Biochemist: A tryptophan stands out on one helix of this site. The target is a bacterial transcriptional regulator, or possibly one domain of it, and the design is a 68-residue minibinder.

Target: MSNAGQTKESGAAKSSKSTCLEPCPIERGMRILGGKWKASILWHLKDEPVRFNDLCRQLGGASKKMVDQRLKEMEEIGLVRRNVLSTRPIAVSYEITEFGRSALCVLEELKEWTEKYGV

Starting binder: DSNMTMEEVLKKALEIVKKLPNNATMKDAYLALLLVSMETDLPSDELVEVAREFVKEAKEIIEEKKKQ

Computed backbone of the complex, before any changes:
């Protein structure tokens, strides 16, 4: 039993039923990545899974409660997957999904863009 | 400001677009908006609404740059 998180891609469906007007790519990006912390979380998960406490430490200014709430939202969207590493003591990690990697491509493009224009 | 208003997000993103080179495109404008949105906790429905308004104004700025 080794499949996890590959079947559920909520959001980002073709827009024939939702009123996604042009430009749909930026609206999709706002829905997935907009707001505080989601982008930073994805960035920290890009290379390997990260334990919850380590992720909180790496993020710096975020409380554990805020990070936990963001991760729940991101898990629901399908950007990340939660792994239970042990139950005694409780230890969990998070890892980026294939859908999360597609969103990460936008973040990599943004990073290069900010460097190019000094913003 | 962890809770910028929709109007503040719009204004800040448009100010970035105004500073871009005269060959800036709408892709550059979209990236400016995404960057600004990362500083606020607005709900995603409100951010999408901002994006719609932003596109209208950013297009005008980019057209004006082409005259420069």
């Amino acid at each position: 039993m080794s499949n996890a998180g590959q079947t559920k891609e909520s959001g980002a469906a073709k827009s024939s039923k939702s009123t996604c007007l042009e430009p749909c790519p930026i609206e999709r990006g706002m829905r997935i990545l907009g707001g505080k912390w989601k982008a930073s979380i994805l960035w920290h998960l890009k290379d390997e899974p990260v334990r919850f406490n380590d992720l909180c430490r790496q993020l710096g200014g975020a409380s554990k409660k805020m990070v936990d709430q963001r991760l729940k939202e991101m898990e629901e969207i399908g950007l990340v997957r939660r792994n239970v590493l042990s139950t005694r003591p409780i230890a969990v990690s998070y890892e980026i999904t294939e859908f999360g990697r597609s969103a990460l491509c936008v973040l990599e493009e943004l990073k290069e863009w900010t460097e190019k224009y000094g913003v | 400001d962890s809770n910028m208003t929709m109007e503040e997000v719009l204004k800040k993103a448009l100010e970035i677009v105004k500073k871009l080179p005269n060959n800036a495109t709408m892709k550059d404008a979209y990236l400016a908006l995404l960057l600004v949105s990362m500083e606020t906790d607005l709900p995603s429905d409100e951010l999408v609404e901002v994006a719609r308004e932003f596109v209208k104004e950013a297009k005008e700025i980019i057209e004006e740059k082409k005259k420069q």

How do they meet?

Structural biologist: All the structures and binding effects here are computed, not measured. The binder's second helix lies across the target's Ile26, Met30, Leu110 and that tryptophan, Trp113. Its third helix forms salt bridges with the target's Glu27 and Arg31.

Biochemist: What do the binder substitutions Ile16→Phe and Tyr30→Leu do together?

Structural biologist: That variant ranks worse than the start. In the first helix, Phe16 rests against the target's Trp113 and Val119, where isoleucine only grazed Trp113. In the second, Leu30 keeps tyrosine's contact with target Ile26, but binder Leu34 loses target Met30. Either substitution could be responsible.

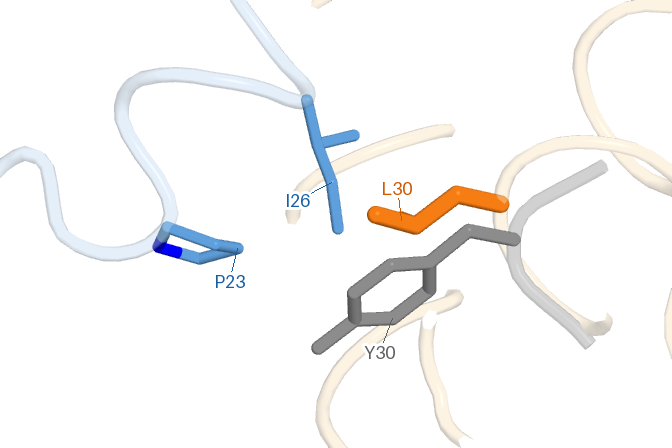
Tyr30→Leu beside target Pro23 and Ile26, with the old side chain gray, the new one orange and target residues blue. These views use one predicted model apiece and draw its polar contacts as dashes; a bond that most other predictions lack is treated as absent in the text.

Biochemist: And Ser2→Gln with Tyr30→Val?

Structural biologist: The ranking is about the same, so the start remains the running best. Loop position 2 gives up a faint contact with target Lys36, while Val30 still meets target Ile26. Binder Asp41 gains target Met66, and binder Ser37 loses its backbone hydrogen bond to target Gly35.

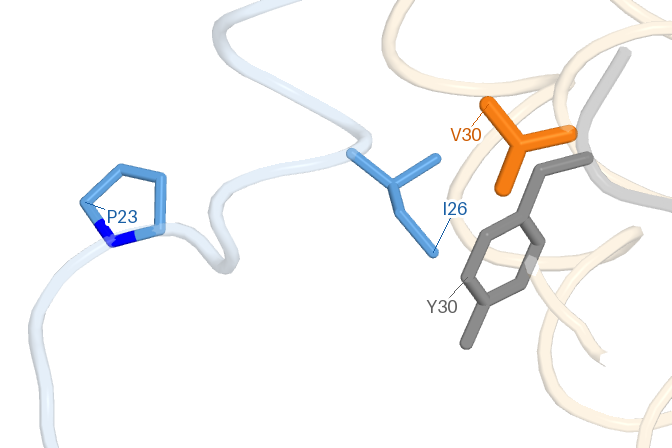
Tyr30→Val near the target's Pro23 and Ile26.

Biochemist: How about Asp28→Glu with Val48→Trp?

Structural biologist: It ranks far worse. Glu28, in the second helix, still touches target Trp113 but lacks aspartate's hydrogen bond. Trp48, in the third, only brushes target Glu27, where valine sat snugly, and binder Asp45 loses its salt bridge to target Arg31. The larger side chains may disturb this polar geometry, though their effects cannot be separated.

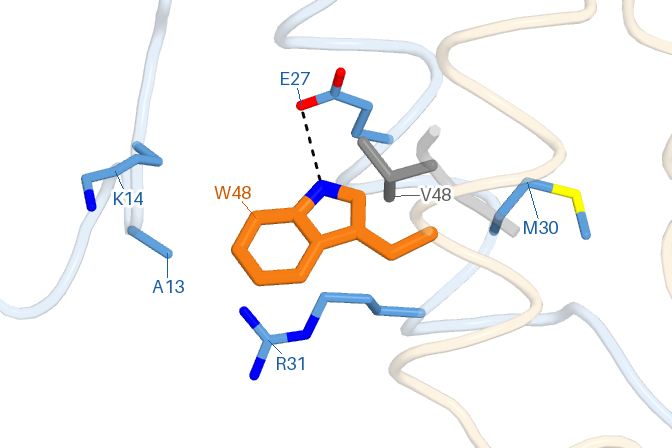
Val48→Trp with target residues including Glu27, Met30 and Arg31.

Biochemist: What comes of Leu47→Asp plus Ala51→Met?

Structural biologist: This third-helix pair ranks about level. Asp47 abandons leucine's contacts with the target's Met30 and Gly34, while Met51 reaches the target's Glu27 and Met30, the latter only skimmed by alanine. Gain and loss may cancel.

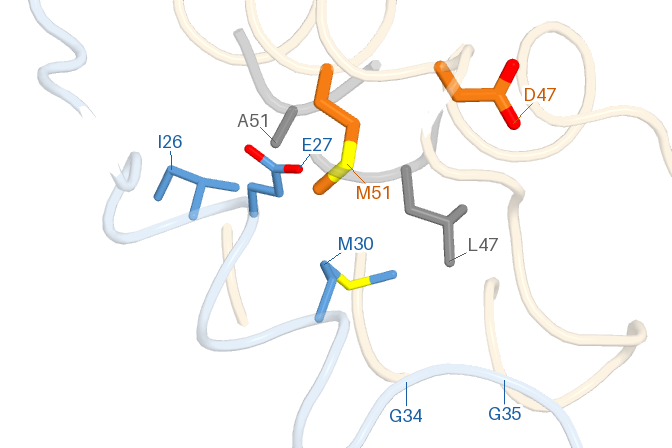
Leu47→Asp and Ala51→Met near target Glu27, Met30 and Gly34.

Biochemist: And Tyr30→Phe with Met38→Arg?

Structural biologist: The variant ranks better, and both substitutions enter the running best. Phe30 keeps target Ile26 and adds the target's Gly29 and Met30, while binder Ala51 settles against the target's Ile26 and Met30. Arg38, in the second helix, only grazes the target's Ala39 and Leu110, where methionine packed, and binder Ser37 loses its backbone-to-backbone bond with target Gly35. A ring without a hydroxyl plausibly suits this nonpolar patch, but neither substitution is isolated.

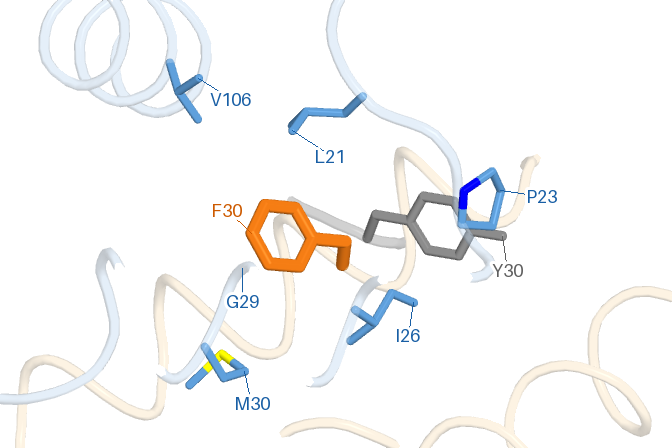
Tyr30→Phe among target residues including Ile26, Gly29 and Met30.

Biochemist: What about Leu31→Phe alone?

Structural biologist: It ranks better and is carried forward. Leucine at this second-helix position contacts the target's Leu110 and Trp113; phenylalanine keeps both and adds Glu109. The broad ring probably covers that helix face more fully, outweighing binder Ala51's lost contact with target Ile26.

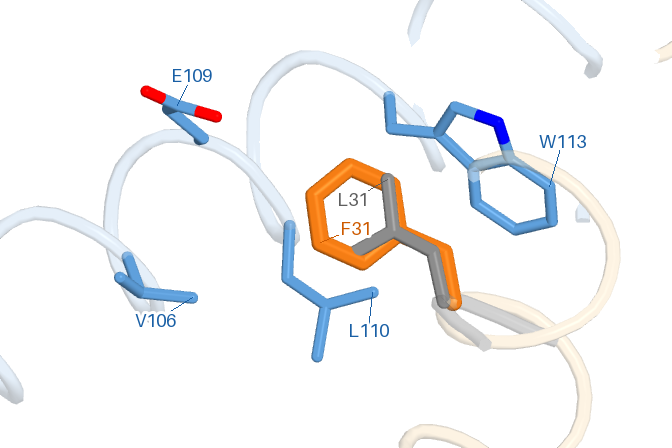
Leu31→Phe facing target Val106, Glu109, Leu110 and Trp113.

Biochemist: One helical turn along, what does Leu35→Lys do?

Structural biologist: The ranking hardly moves, and leucine stays. Lysine keeps target Thr114 but loses target Val119, while the backbone of binder Leu42 gains a hydrogen bond to target Arg70. Lysine's hydrocarbon stem may partly stand in for leucine.

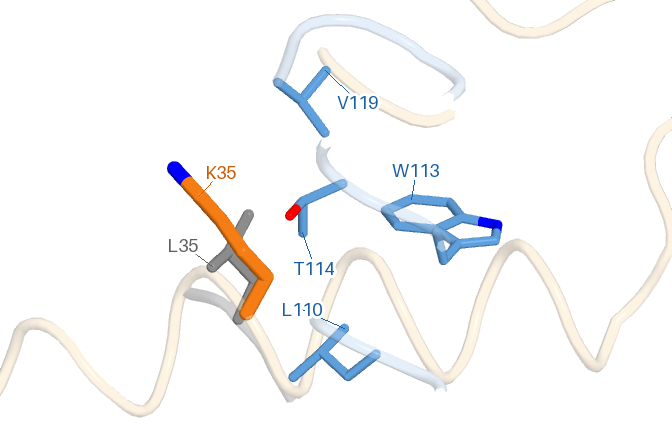
Leu35→Lys near target Thr114 and Val119.

Biochemist: And its neighbor, Leu34→Ser?

Structural biologist: That ranks worse. Leucine nestles among the target's Met30, Leu33 and Leu110, whereas serine scarcely reaches Met30 and Leu110. A small polar group likely leaves this hydrophobic spot underfilled, even though binder Phe30 picks up target Leu33.

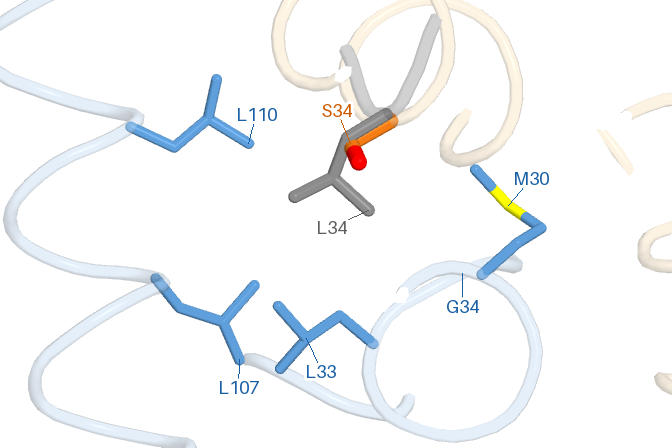
Leu34→Ser amid target Met30, Leu33, Leu107 and Leu110.

Biochemist: How does Lys18→Arg fare?

Structural biologist: It ranks about the same and is not kept. This first-helix position stays positively charged, and neither side chain makes lasting contact with the target.

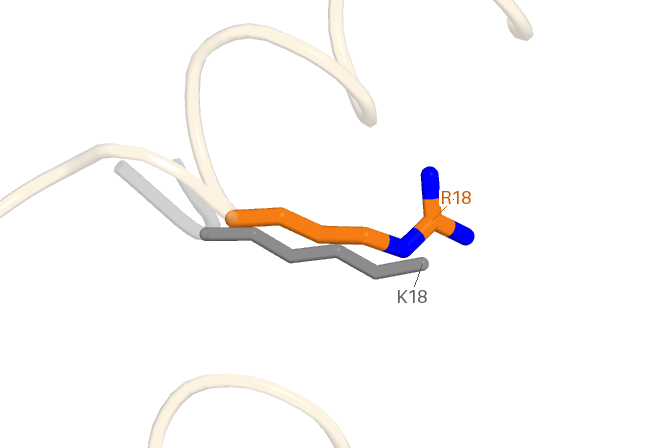
Lys18→Arg, with no target residue close enough to draw.

Biochemist: What about Lys59→Tyr?

Structural biologist: Again there is no real change. Lysine, in the third helix, only brushes target Thr19, and tyrosine finds no stable partner, so little seems at stake.

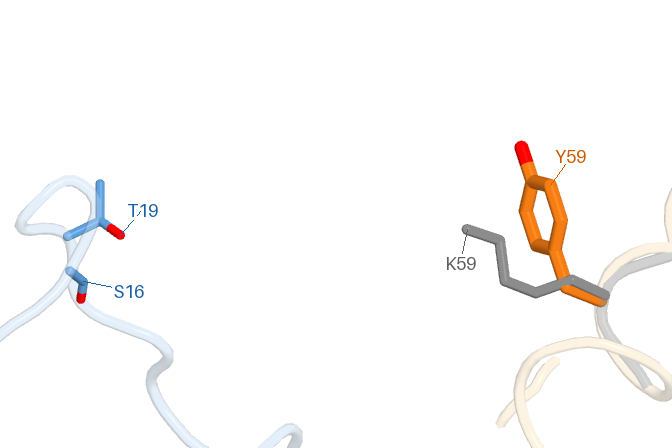
Lys59→Tyr with target Ser16 and Thr19.

Biochemist: What happens with Asp28→Met?

Structural biologist: The design ranks worse. Aspartate lies against target Trp113 and hydrogen-bonds to it, while methionine hardly touches it. Binder Pro21 also loses target Tyr117. Tryptophan's ring NH is a hydrogen-bond donor, and a short acceptor seems to suit it here, consistent with the longer glutamate also missing that bond.

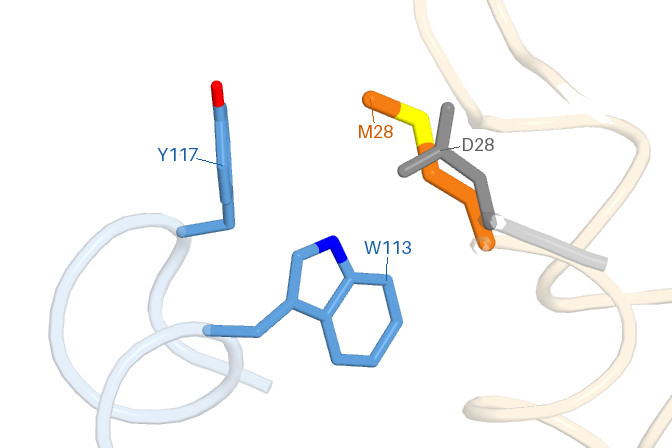
Asp28→Met beside target Trp113 and Tyr117.

Biochemist: And Thr40→Trp?

Structural biologist: It roughly ties with the running best, which stands. Either residue in this loop makes a backbone-to-backbone hydrogen bond with target Lys36, which may explain why the side chain matters little. Binder Leu47 gains target Gly35 without evident benefit.

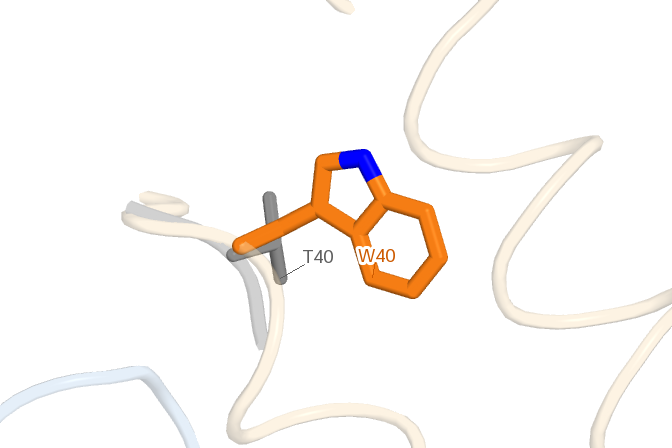
Thr40→Trp, with no target residue near enough to show.

Biochemist: What do Ile16→Trp and Ser37→Tyr do?

Structural biologist: They rank far worse, and no reliable bound arrangement is predicted. Beforehand, Ile16 lightly touches the target's Trp113 and Val119, and Ser37, in the second helix, hydrogen-bonds to the backbone of target Gly35. Tyrosine might not fit so close to that loop, but there are no trustworthy new contacts to check, and Trp16 could also be responsible.

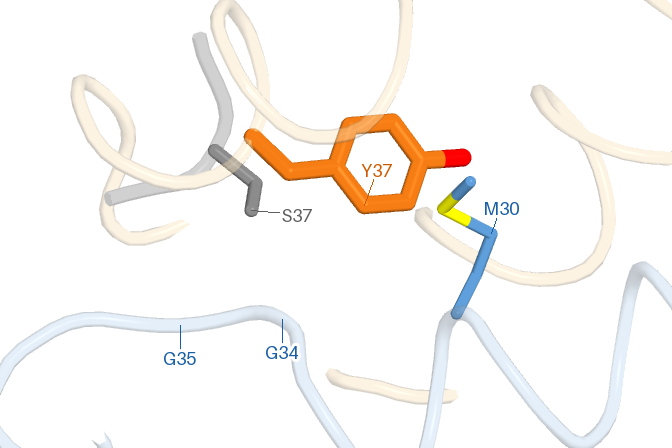
Ser37→Tyr with target Met30, Gly34 and Gly35.

Biochemist: How about Leu47→Val?

Structural biologist: It comes out about even and is not adopted. In the running best, leucine contacts target Gly34; valine touches both that and target Met30. The added contact brings no clear advantage.

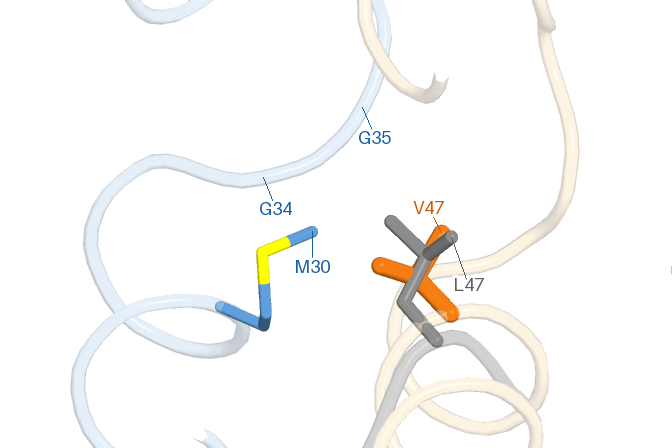
Leu47→Val near target Met30, Gly34 and Gly35.

Biochemist: And Lys27→Gln?

Structural biologist: The ranking is essentially unchanged, so lysine stays. Its salt bridge from the second helix to target Glu109 disappears, and glutamine finds no replacement. Perhaps water competes well enough for those charges that pairing them adds little.

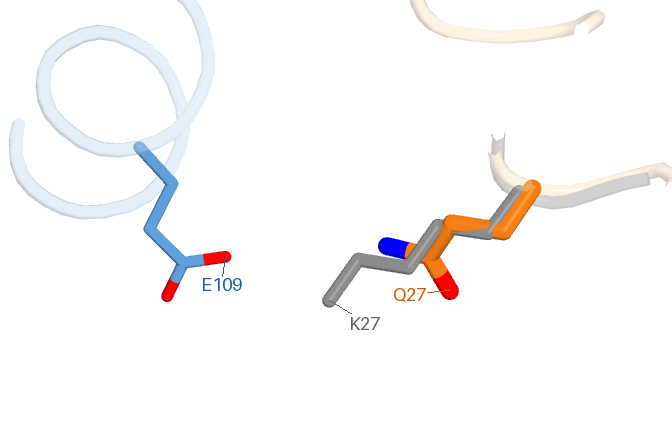
Lys27→Gln opposite target Glu109.

Biochemist: What does Phe31→Pro do?

Structural biologist: It ranks worse. Proline keeps target Trp113 but loses the target's Glu109 and Leu110. The binder also loses Lys27's salt bridge, Asp28's hydrogen bond and Leu47's contact with target Gly34, despite new backbone bonds to the target's Lys36 and Arg70. Proline covers less surface and, lacking a backbone NH, may distort the helix.

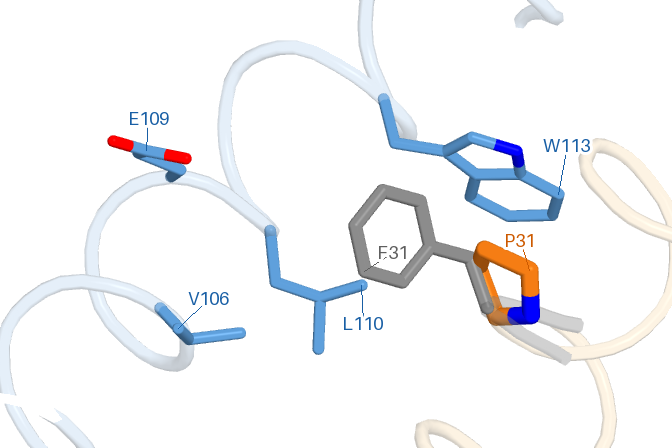
Phe31→Pro facing target Glu109, Leu110 and Trp113.

Biochemist: And Ala51→Tyr?

Structural biologist: This variant ranks worse. Tyrosine adds target Ile26 to alanine's contacts with the target's Glu27 and Met30. However, binder Arg52 stops packing against Glu27, and binder Val55 against Ile26. The rigid ring may displace its neighbors, whereas flexible methionine was tolerated in an earlier pair.

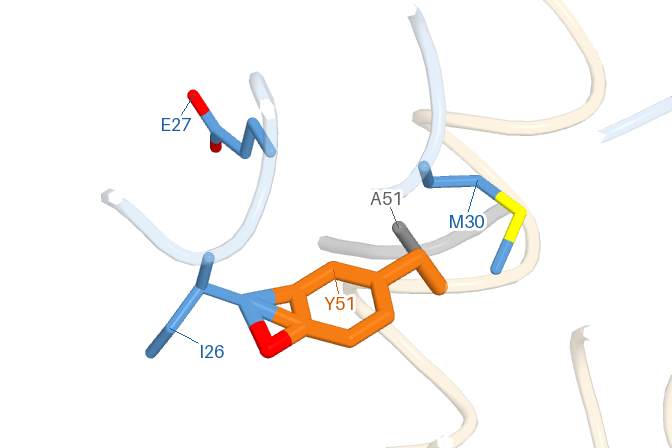
Ala51→Tyr beside target Ile26, Glu27 and Met30.

Biochemist: What about Arg38→Gln?

Structural biologist: It ranks better and becomes the running best. Arginine only skims the target's Gly35, Lys36, Ala39 and Leu110, but glutamine hydrogen-bonds to the backbone of target Leu33. The binder's backbone also gains bonds, from Ser37 to target Lys36 and from Thr40 and Leu42 to target Arg70. The shorter, neutral amide may let this stretch sit closer.

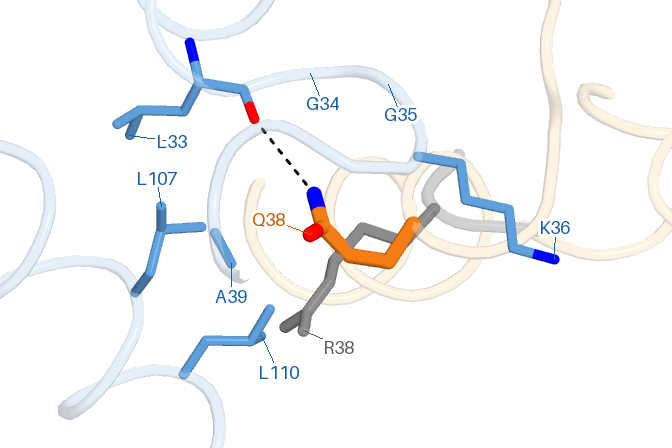
Arg38→Gln among target residues including Leu33, Gly35, Lys36 and Ala39.

Biochemist: And Leu35→Lys together with Ala51→Gly?

Structural biologist: They rank about the same, and neither is kept. Lys35 again holds target Thr114 without target Val119, and Gly51 only grazes the target's Ile26, Glu27 and Met30. Binder Asp28 gains packing with target Trp113, and binder Phe54 with target Ile26, while binder Leu34 loses target Met30 and Gln38 loses its hydrogen bond. These shifts may offset each other.

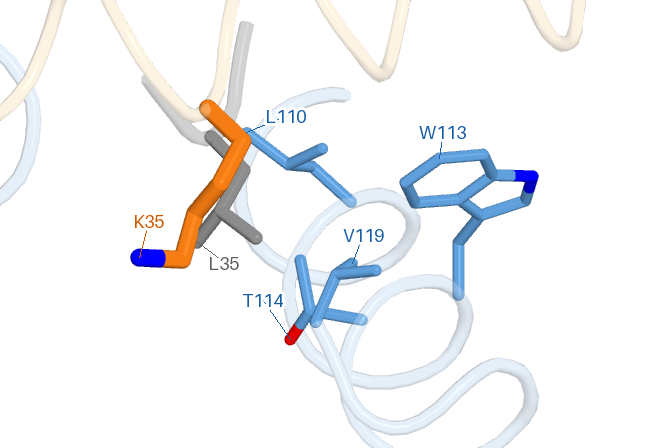
Leu35→Lys with target Leu110, Trp113, Thr114 and Val119.

Biochemist: Which design is best overall?

Structural biologist: The one carrying Tyr30→Phe, Leu31→Phe and Met38→Gln, the last reached by way of arginine. It ranks far better than the start, and its interface is predicted with confidence.

Final binder: DSNMTMEEVLKKALEIVKKLPNNATMKDAFFALLLVSQETDLPSDELVEVAREFVKEAKEIIEEKKKQ

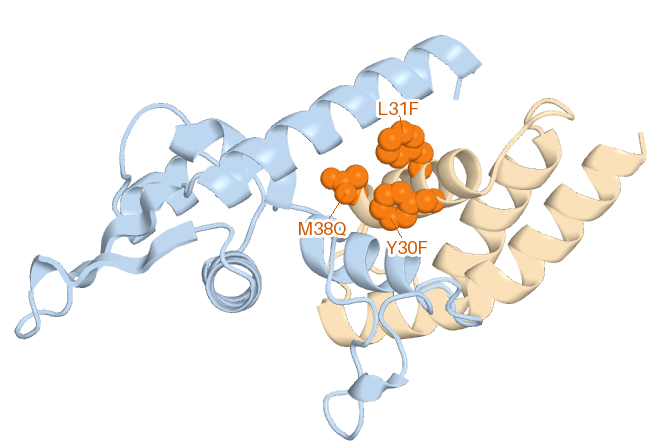
The whole final complex, with the target pale blue, the binder pale orange and side chains that differ from the start as orange spheres.

Biochemist: So what does this target want from a binder?

Structural biologist: The predictions favor a second helix with a well-filled hydrophobic face. That means phenylalanine at binder position 31 against the target's Leu110 and Trp113, and leucine at 34 among the target's Met30, Leu33 and Leu110. Phenylalanine at 30 appears to suit the patch around target Ile26, although it arrived as part of a pair.

Around that core, they favor well-placed hydrogen bonds: aspartate at 28 to target Trp113, and glutamine in preference to arginine at 38, next to the target's backbone. Serine at 37 and the backbone of the binder's following loop also engage the target's Gly35, Lys36 and Arg70.

They disfavor proline at 31, serine at 34, methionine at 28 and tyrosine at 51. Large aromatics at 16, 37 and 48 are suspect too, though only from paired substitutions. Binder positions 18, 27, 35, 40, 47 and 59 tolerate the changes tried. Added bulk seems to help predicted binding when it covers more of the target without pushing the binder's other important contacts away.